# Designing a minibinder against a bacterial effector-binding domain

The target was the effector-binding domain of a transcriptional regulator from Actinomycetes.

Target sequence: MALNIAAEERQTVHYIGVPISARFSEFGAPGGPNEAIPRIYQWLGEHQVAPLGGPLYVYRHIGNSDDTVDLTVAVPIAGPVKPTDGLVLGALPAGTYVVGRHVGAPDAIPAAHSEVKKWAEANGHRLDVLEDDNGGLWTGHAEHFLTDPAEEPDRSKWATDLLFKTV

Starting minibinder: GEFRELIDLFKRMFKENSDQEALRKLYKEIREELKEEEDDDEDDEERREETKELIALFGRLMGRLWFFSFNHIKEKRR

Computed backbone of the complex, before any changes:
């Protein structure tokens, strides 16, 4: 796997998605968060809203010890739209982000997150998270899957941006 | 028109649960047809309605392909 980390200024990214409370162990299982993906793309097609790329997992709360997560599984879009059918509109705020570009199978993404956090600390960046006894409340923390599987079915070649907004 | 034939082919293939490679090929064909439609032909109401229908089907196919790619991997986070 390859991982390139840098700090960069980013503009606001609008998205539409499904807010989900789950456990990380459920992501690859039937009924898990990944089932939101076809639902969102179908909605976009039916409402003539162009997706600006692949799925965007926006993390709000990540638990310490019980595998819990509150996230929005989403797709980026050009600007605000009126969501229906249980979808919500959201945005990644503009600002400075520590961004890890991961190239490789998604199985290696947890290790890549650890490396990005270490890099951020070593380079004096304070990540936008409020820690408490139950975990972290994040602002601007997301994963964006960049590689279109229709073009590249070999997941070992997929690029994923790991986004960590700073304060 | 021509988009109607693509729409009908897609509905048949999707209903029959065609394999992922067949769906990838159809995805690429629809994408190319939609690029050609960007040449402005807004005076044709039938063409506009077929284009809207094709865009909706493209969304369903895109979502299906992403889902296949993710749902067969056990993703462990942190």
């Amino acid at each position: 796997m390859a991982l390139n980390i840098a700090a960069e200024e980013r503009q606001t990214v609008h998205y539409i998605g499904v807010p989900i409370s789950a456990r990380f162990s459920e992501f690859g299982a039937p009924g898990g968060p990944n089932e939101a993906i076809p639902r969102i793309y179908q909605w976009l097609g039916e409402h003539q809203v162009a997706p600006l790329g692949g799925p965007l997992y926006v993390y709000r709360h990540i638990g310490n010890s019980d595998d819990t997560v509150d996230l929005t599984v989403a797709v980026p879009i050009a600007g605000p739209v009126k969501p229906t059918d249980g979808l919500v509109l959201g945005a990644l705020p503009a600002g400075t982000y520590v961004v890890g570009r991961h190239v490789g199978a998604p199985d290696a993404i947890p290790a890549a997150h650890s490396e990005v956090k270490k890099w951020a600390e070593a380079n004096g960046h304070r990540l936008d998270v409020l820690e408490d006894d139950n975990g972290g409340l994040w602002t601007g923390h997301a994963e964006h899957f960049l590689t279109d599987p229709a073009e590249e079915p070999d997941r070992s070649k997929w690029a994923t941006d790991l986004l960590f907004k700073t304060v | 028109g021509e988009f109607r034939e693509l729409i009908d082919l897609f509905k048949r293939m999707f209903k029959e649960n065609s394999d992922q490679e067949a769906l990838r090929k159809l995805y690429k064909e629809i994408r190319e047809e939609l690029k050609e439609e960007e040449d402005d032909d807004e005076d044709d109401e039938e063409r506009r309605e077929e284009t809207k229908e094709l865009i909706a089907l493209f969304g369903r196919l895109m979502g299906r392909l992403w889902f296949f790619s993710f749902n067969h991997i056990k993703e462990k986070r942190r």

The target's site included a helical face spanning N34 to E46, strands bearing the aromatic residues Y57, Y59 and F145, and a loop with acidic side chains at D148 and E151. The 78-residue binder met it with its second helix, third helix and C-terminal tail.

All structures and binding outcomes described here were computational estimates, and none was measured. Each trial made one mutation in the reference, meaning the best design up to that point.

## The tail and the aromatic face of helix 3

Trial 1 made R78→H at the binder's last residue, where the arginine only grazed the target's F24 and P110. The prediction flagged this as probably neutral for affinity. The histidine found no lasting contact, and binder R77 lost its hydrogen bond to target Y59. Neither seemed to matter much, and the starting design remained the reference.

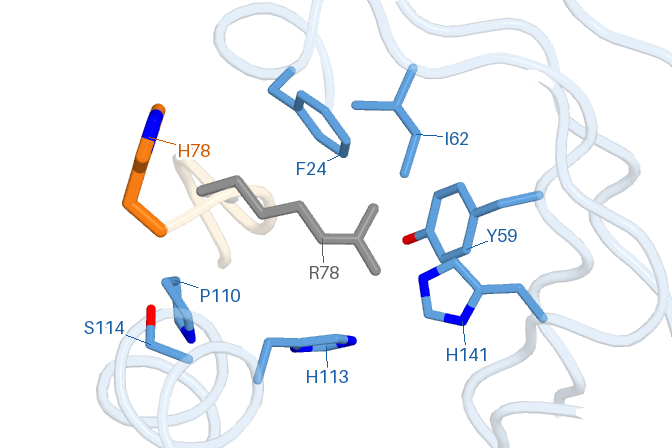
R78→H near target F24, P110 and H113, with the old side chain in gray, the new one in orange and target residues in blue. The close-ups each come from a single predicted structure, whose polar contacts are dashed; the description keeps to bonds found in a majority of the models.

Trial 2 tested F67→Y in helix 3, where the phenylalanine lay against target N34, E35 and P38. With tyrosine in place, predicted binding stayed level. The ring kept the same partners, suggesting that this partly polar surface tolerated a hydroxyl without rewarding it. Elsewhere, binder R31 gained a salt bridge to target D148, and binder R77 again lost its hydrogen bond. F67 was kept.

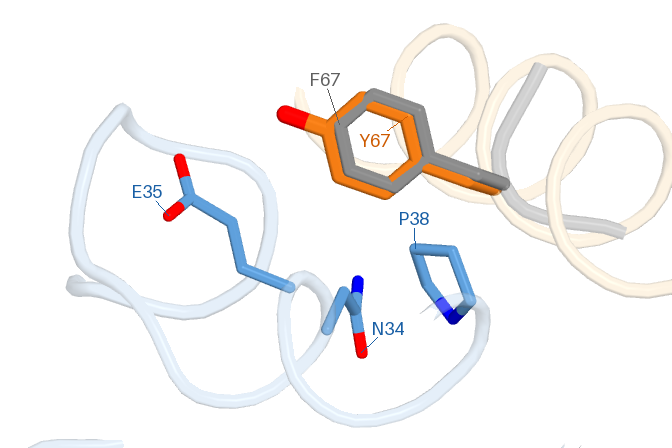
F67→Y beside target N34, E35 and P38.

## Helix 2 and the acidic loop

Trial 3 introduced R31→Y, replacing an arginine that formed a salt bridge with target E151. Modelled binding declined sharply, and the mutation was discarded. The variant could not be placed reliably on the target, so its contacts were unknown. A bulky, neutral ring was plausibly a poor substitute for a flexible cation beside an acidic loop.

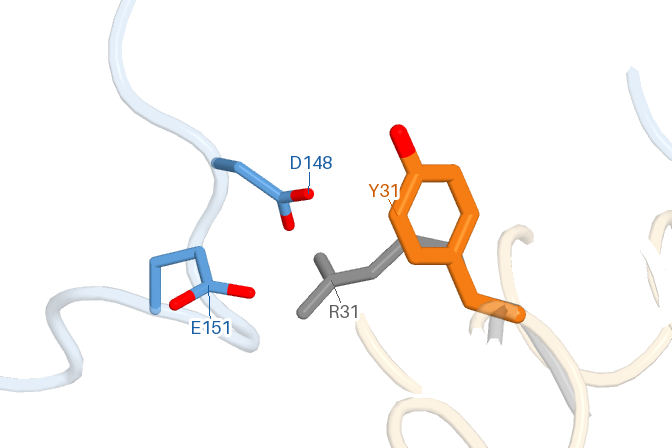
R31→Y, laid onto the earlier design's pose, with target D148 and E151.

Trial 4 made Y27→H, where the tyrosine hydrogen-bonded to target D148 and rested on A150. In the model, this seemed not to matter for binding. The shorter histidine kept the A150 contact but lost the hydrogen bond, which was therefore probably dispensable. The reference was unchanged.

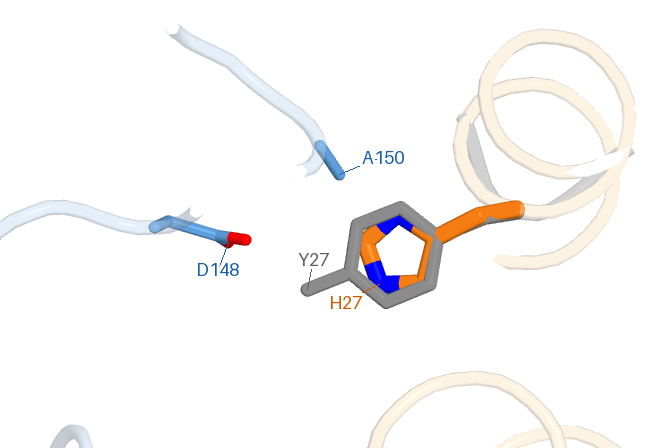
Y27→H next to target D148 and A150.

Trial 5 reversed a charge with K28→E, at a lysine that only brushed target A150 and E151. The mutation appeared to leave predicted affinity lower, and it was dropped. No trustworthy pose emerged, but repulsion from the acidic loop was a reasonable inference, since charges can interact without close packing.

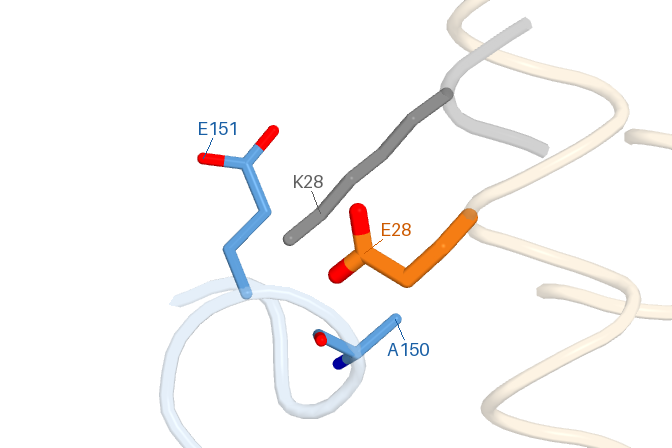
K28→E near target A150 and E151.

## The tail against the strands

Trial 6 tested R77→Y. The arginine lay against the target's F24, hydrogen-bonded to its Y59 and formed a salt bridge with its E143. The prediction flagged a large loss of affinity, so R77 stayed. The variant's placement was too uncertain to interpret. Tyrosine could not have kept the salt bridge, but its large ring may also simply have fitted badly here.

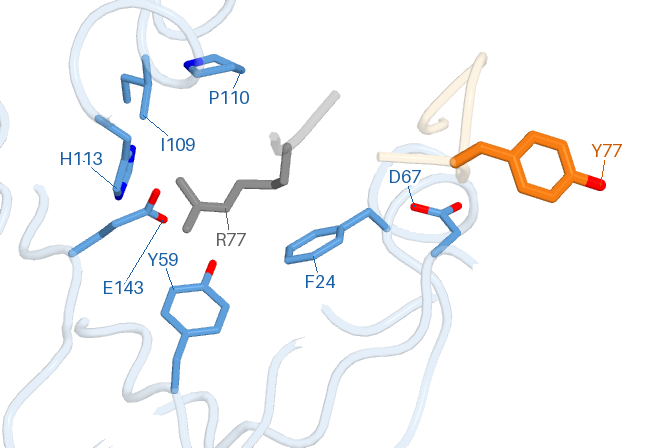
R77→Y, laid onto the earlier design's pose, among target F24, Y59, H113 and E143.

## Helix 3 against the target's helical face

Trial 7 made A56→H, where the binder's small alanine touched target E46. With histidine in place, computed binding fell, and the mutation was rejected. There was no dependable pose to inspect. The two helices may have approached too closely here to admit a ring.

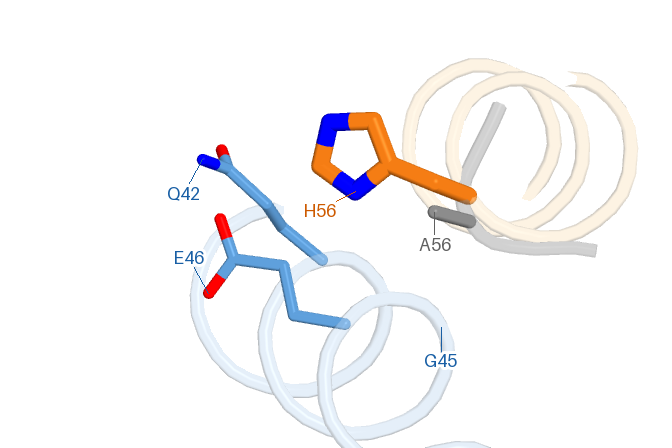
A56→H facing target Q42, G45 and E46.

Trial 8 moved one turn along the binder's helix to G59→Y. The glycine had made only glancing contact with target Y41, Q42 and G45. When tyrosine was introduced, predicted binding improved greatly, and this variant became the reference.

The new ring packed against target L44, G45, A50 and P51, probably covering a largely nonpolar patch that glycine had left open. Replacing glycine may also have steadied the helix. Nearby, binder A56 shifted from target E46 to G45, while binder I55 and M62 lost their contacts with target Q48 and P51, respectively.

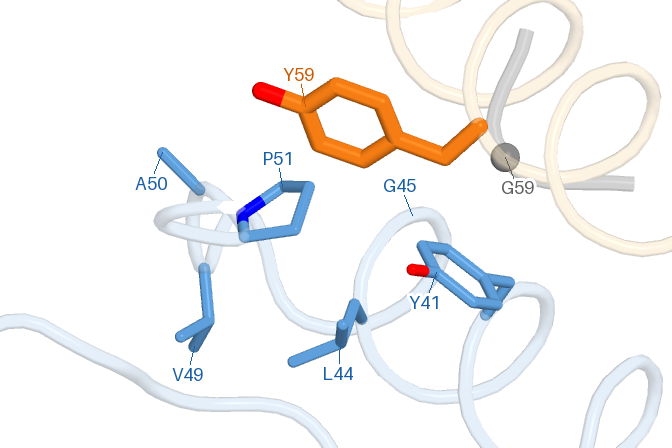
G59→Y with target L44, G45, A50 and P51.

## The margins of the interface

Trial 9 made K76→N in the tail, where the lysine leaned on target F24. The calculation suggested little effect on binding. The asparagine touched target D107 instead, and binder R78 gained a hydrogen bond to target H113. The tail seemed able to trade one set of contacts for another, and the mutation was not carried forward.

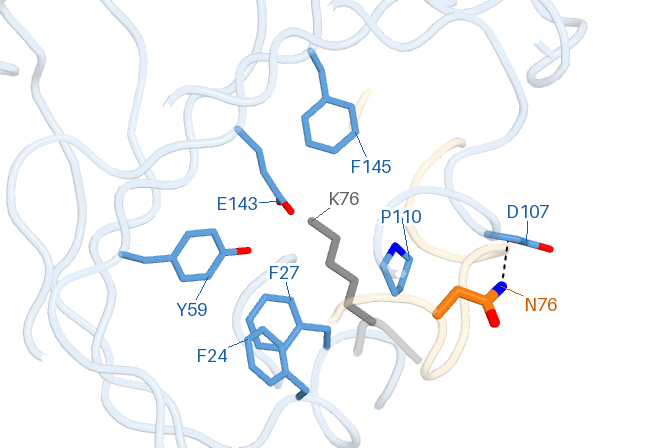
K76→N near target F24 and D107.

Trial 10 tested L65→F in helix 3, at a leucine that skimmed target P149 and A150. This appeared to leave predicted affinity where it was. The phenylalanine settled against A150, and binder R77 gained packing against target E143, but the added contact was perhaps too peripheral to count. L65 was retained.

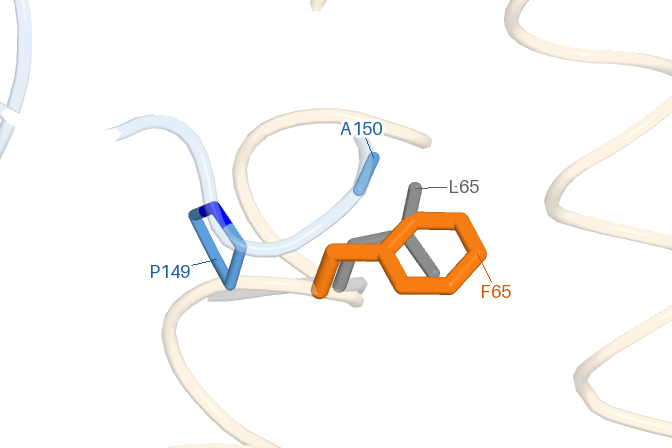
L65→F beside target P149 and A150.

Trial 11 made K52→Q, where the binder's lysine rested against target Q48. The model flagged no appreciable change in affinity. The glutamine scarcely reached Q48, suggesting that neither this contact nor the positive charge contributed much. The reference stood.

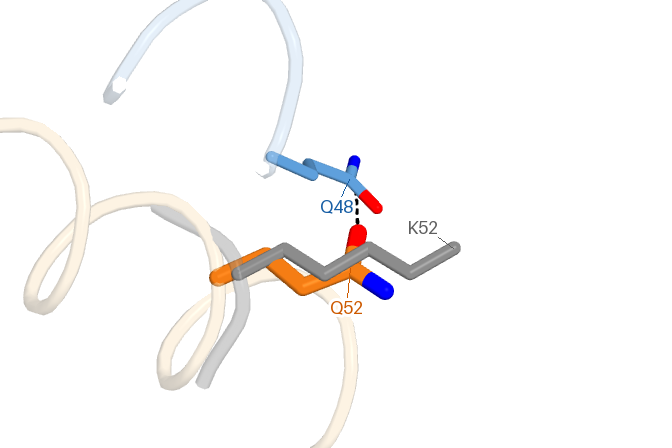
K52→Q next to target Q48.

## The center of the site

Trial 12 introduced F70→Q in helix 3. The phenylalanine was surrounded by target N34, I37, P55, Y57, F145 and W158. With glutamine in place, predicted binding rose, and the mutation joined G59→Y in the reference.

Q70 still packed against I37, Y57 and F145, and it added a hydrogen bond to Y57 and a backbone hydrogen bond to N34. Binder N71 also bonded to target N34, although binder R24 lost its hydrogen bond to target A150 and its contact with P153. The likely lesson was that this aromatic-lined pocket also held polar groups, which an amide could satisfy and a phenyl ring could not.

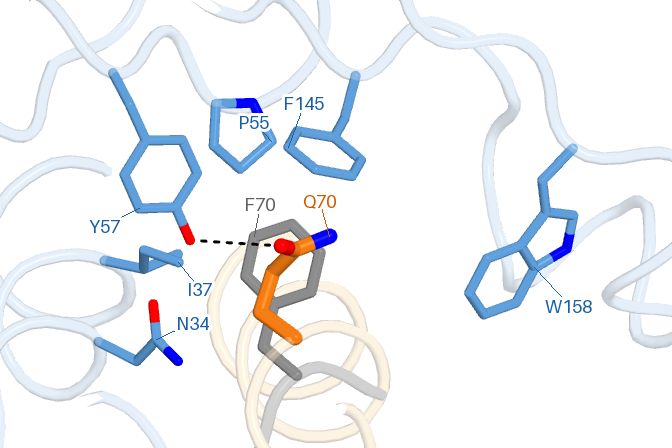
F70→Q among target N34, I37, Y57 and F145.

Trial 13 tested W66→F, one turn away. The tryptophan touched target Y41, G54, P55, F145, T147, D148 and P149. When it became phenylalanine, modelled binding declined steeply, so W66 was kept. The variant had no convincing pose. Presumably a single ring could not fill the space occupied by the larger indole.

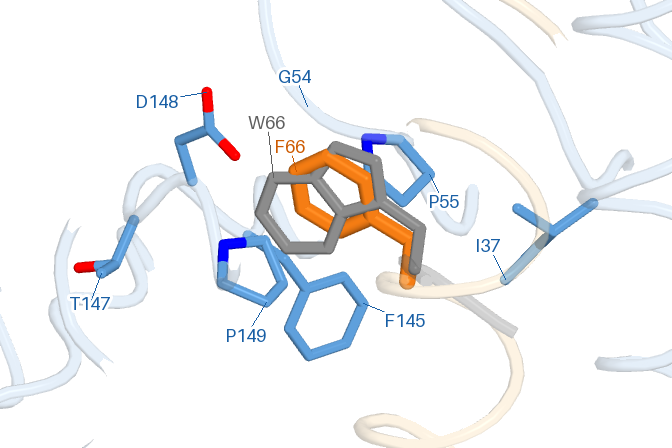
W66→F with target G54, P55, F145, T147 and P149.

## The tail, helix 2 and the binder's scaffold

Trial 14 returned to the tail with R77→P. In this reference the arginine only grazed target P110, and the salt bridge to target E143 belonged to binder K76. The prediction suggested that the mutation hardly mattered for binding, and it was not adopted.

The proline packed against target F24, I62 and H113, while K76 lost its salt bridge. Arginine was thus not essential at position 77. The contrast with trial 6 could have reflected proline's compact shape or the changed reference.

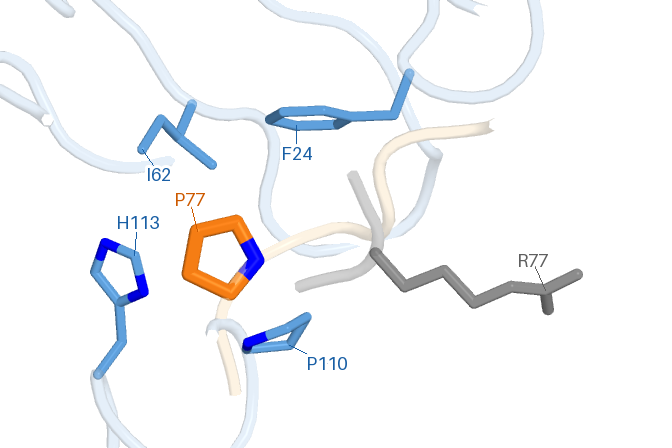
R77→P, with the old binder laid onto the new pose, near target F24, I62 and H113.

Trial 15 made R24→I in helix 2, where the arginine hydrogen-bonded to the backbone of target P149 and touched A150. Computed affinity seemed to remain where it was. Isoleucine preserved only the A150 contact, so this hydrogen bond probably added little. R24 stayed.

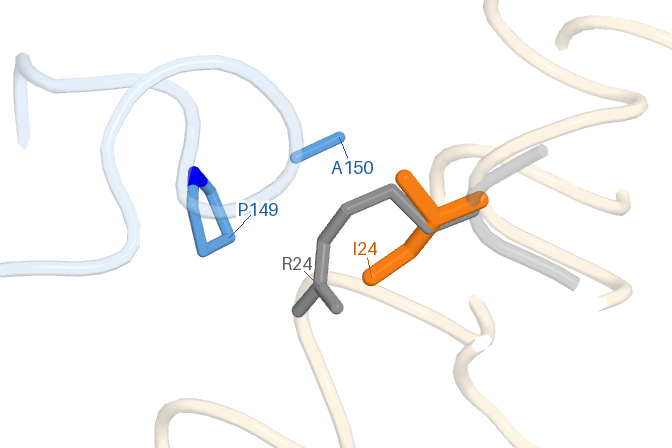
R24→I beside target P149 and A150.

Trial 16 tested F10→G in helix 1, at a phenylalanine with no persistent target contact. The prediction flagged a gain in affinity, and the variant became the reference. The glycine was equally out of reach of the target, although binder R24 regained its hydrogen bond to the backbone of target A150.

The contacts did not really explain this result. Removing the ring may have let the binder's helices settle differently, but glycine usually destabilizes helices, so this was no general recipe.

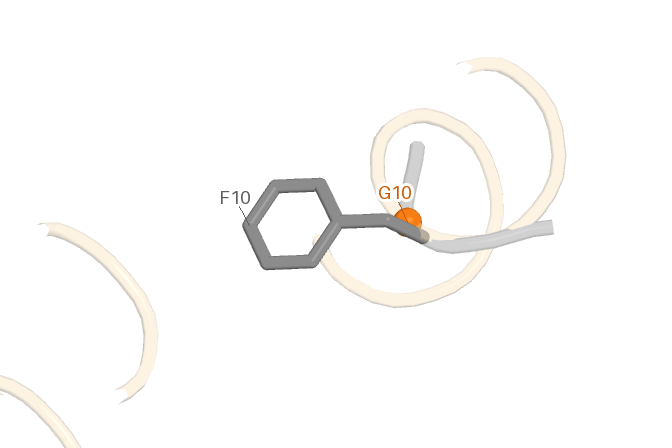
F10→G, with no target residue close enough to be drawn.

Trial 17 repeated K76→N in the new reference, where the lysine packed against target F24, F27 and Y57 and paired with E143. With asparagine in place, predicted binding again stayed level. N76 kept only a faint touch on F24. Binder Q70 gained packing against target N34, and binder R78 approached the like-charged target K117. Even the lysine's extensive contacts seemed expendable, though the reference kept K76.

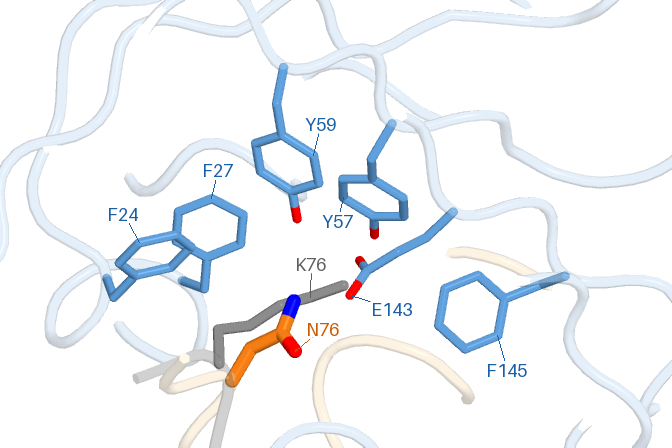
K76→N near target F24, F27, Y57 and E143.

Trial 18 made R64→E in helix 3, where the arginine lay against target P38. When the charge was reversed, modelled binding held steady. The glutamate largely withdrew from P38, and binder R77 gained a hydrogen bond to target H141. Charge probably mattered little here because the partner was neutral, and the mutation was not kept.

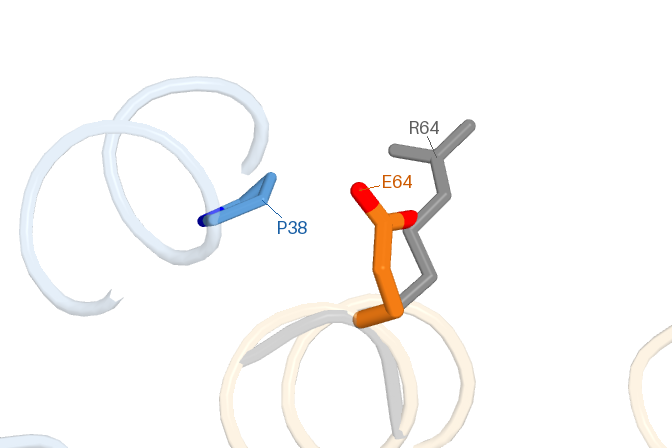
R64→E next to target P38.

## The whole interface

The best design came from trial 16 and carried G59→Y, F70→Q and F10→G. It had a confidently modelled interface and was predicted to bind far better than the starting design.

Final minibinder: GEFRELIDLGKRMFKENSDQEALRKLYKEIREELKEEEDDDEDDEERREETKELIALFYRLMGRLWFFSQNHIKEKRR

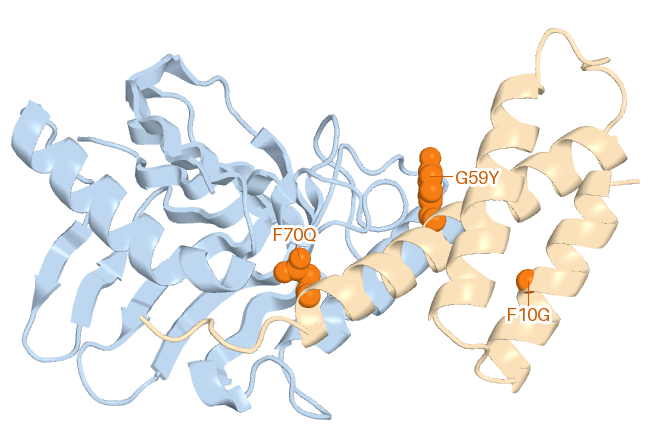
The final complex, with the target in pale blue, the binder in pale orange and the side chains that differ from the start as orange spheres.

The predictions favored an interface carried by the binder's helix 3. Position 59 preferred a large aromatic side chain over the target's L44, A50 and P51. Position 66 needed the full tryptophan ring against the target's P55, F145 and P149, and position 70 preferred an amide that could both pack and hydrogen-bond at the target's Y57. Binder position 56 did better small, while position 67 accepted phenylalanine or tyrosine.

Beside the target's acidic loop, the predictions favored keeping the binder's positive charges at 28 and 31. Binder positions 24, 27, 52, 64, 65, 76 and 78 tolerated the substitutions tried, and the benefit of glycine at 10 remained unexplained. The changes to avoid were shrinking W66, introducing glutamate at 28, and placing histidine at 56 or tyrosine at 31 or 77.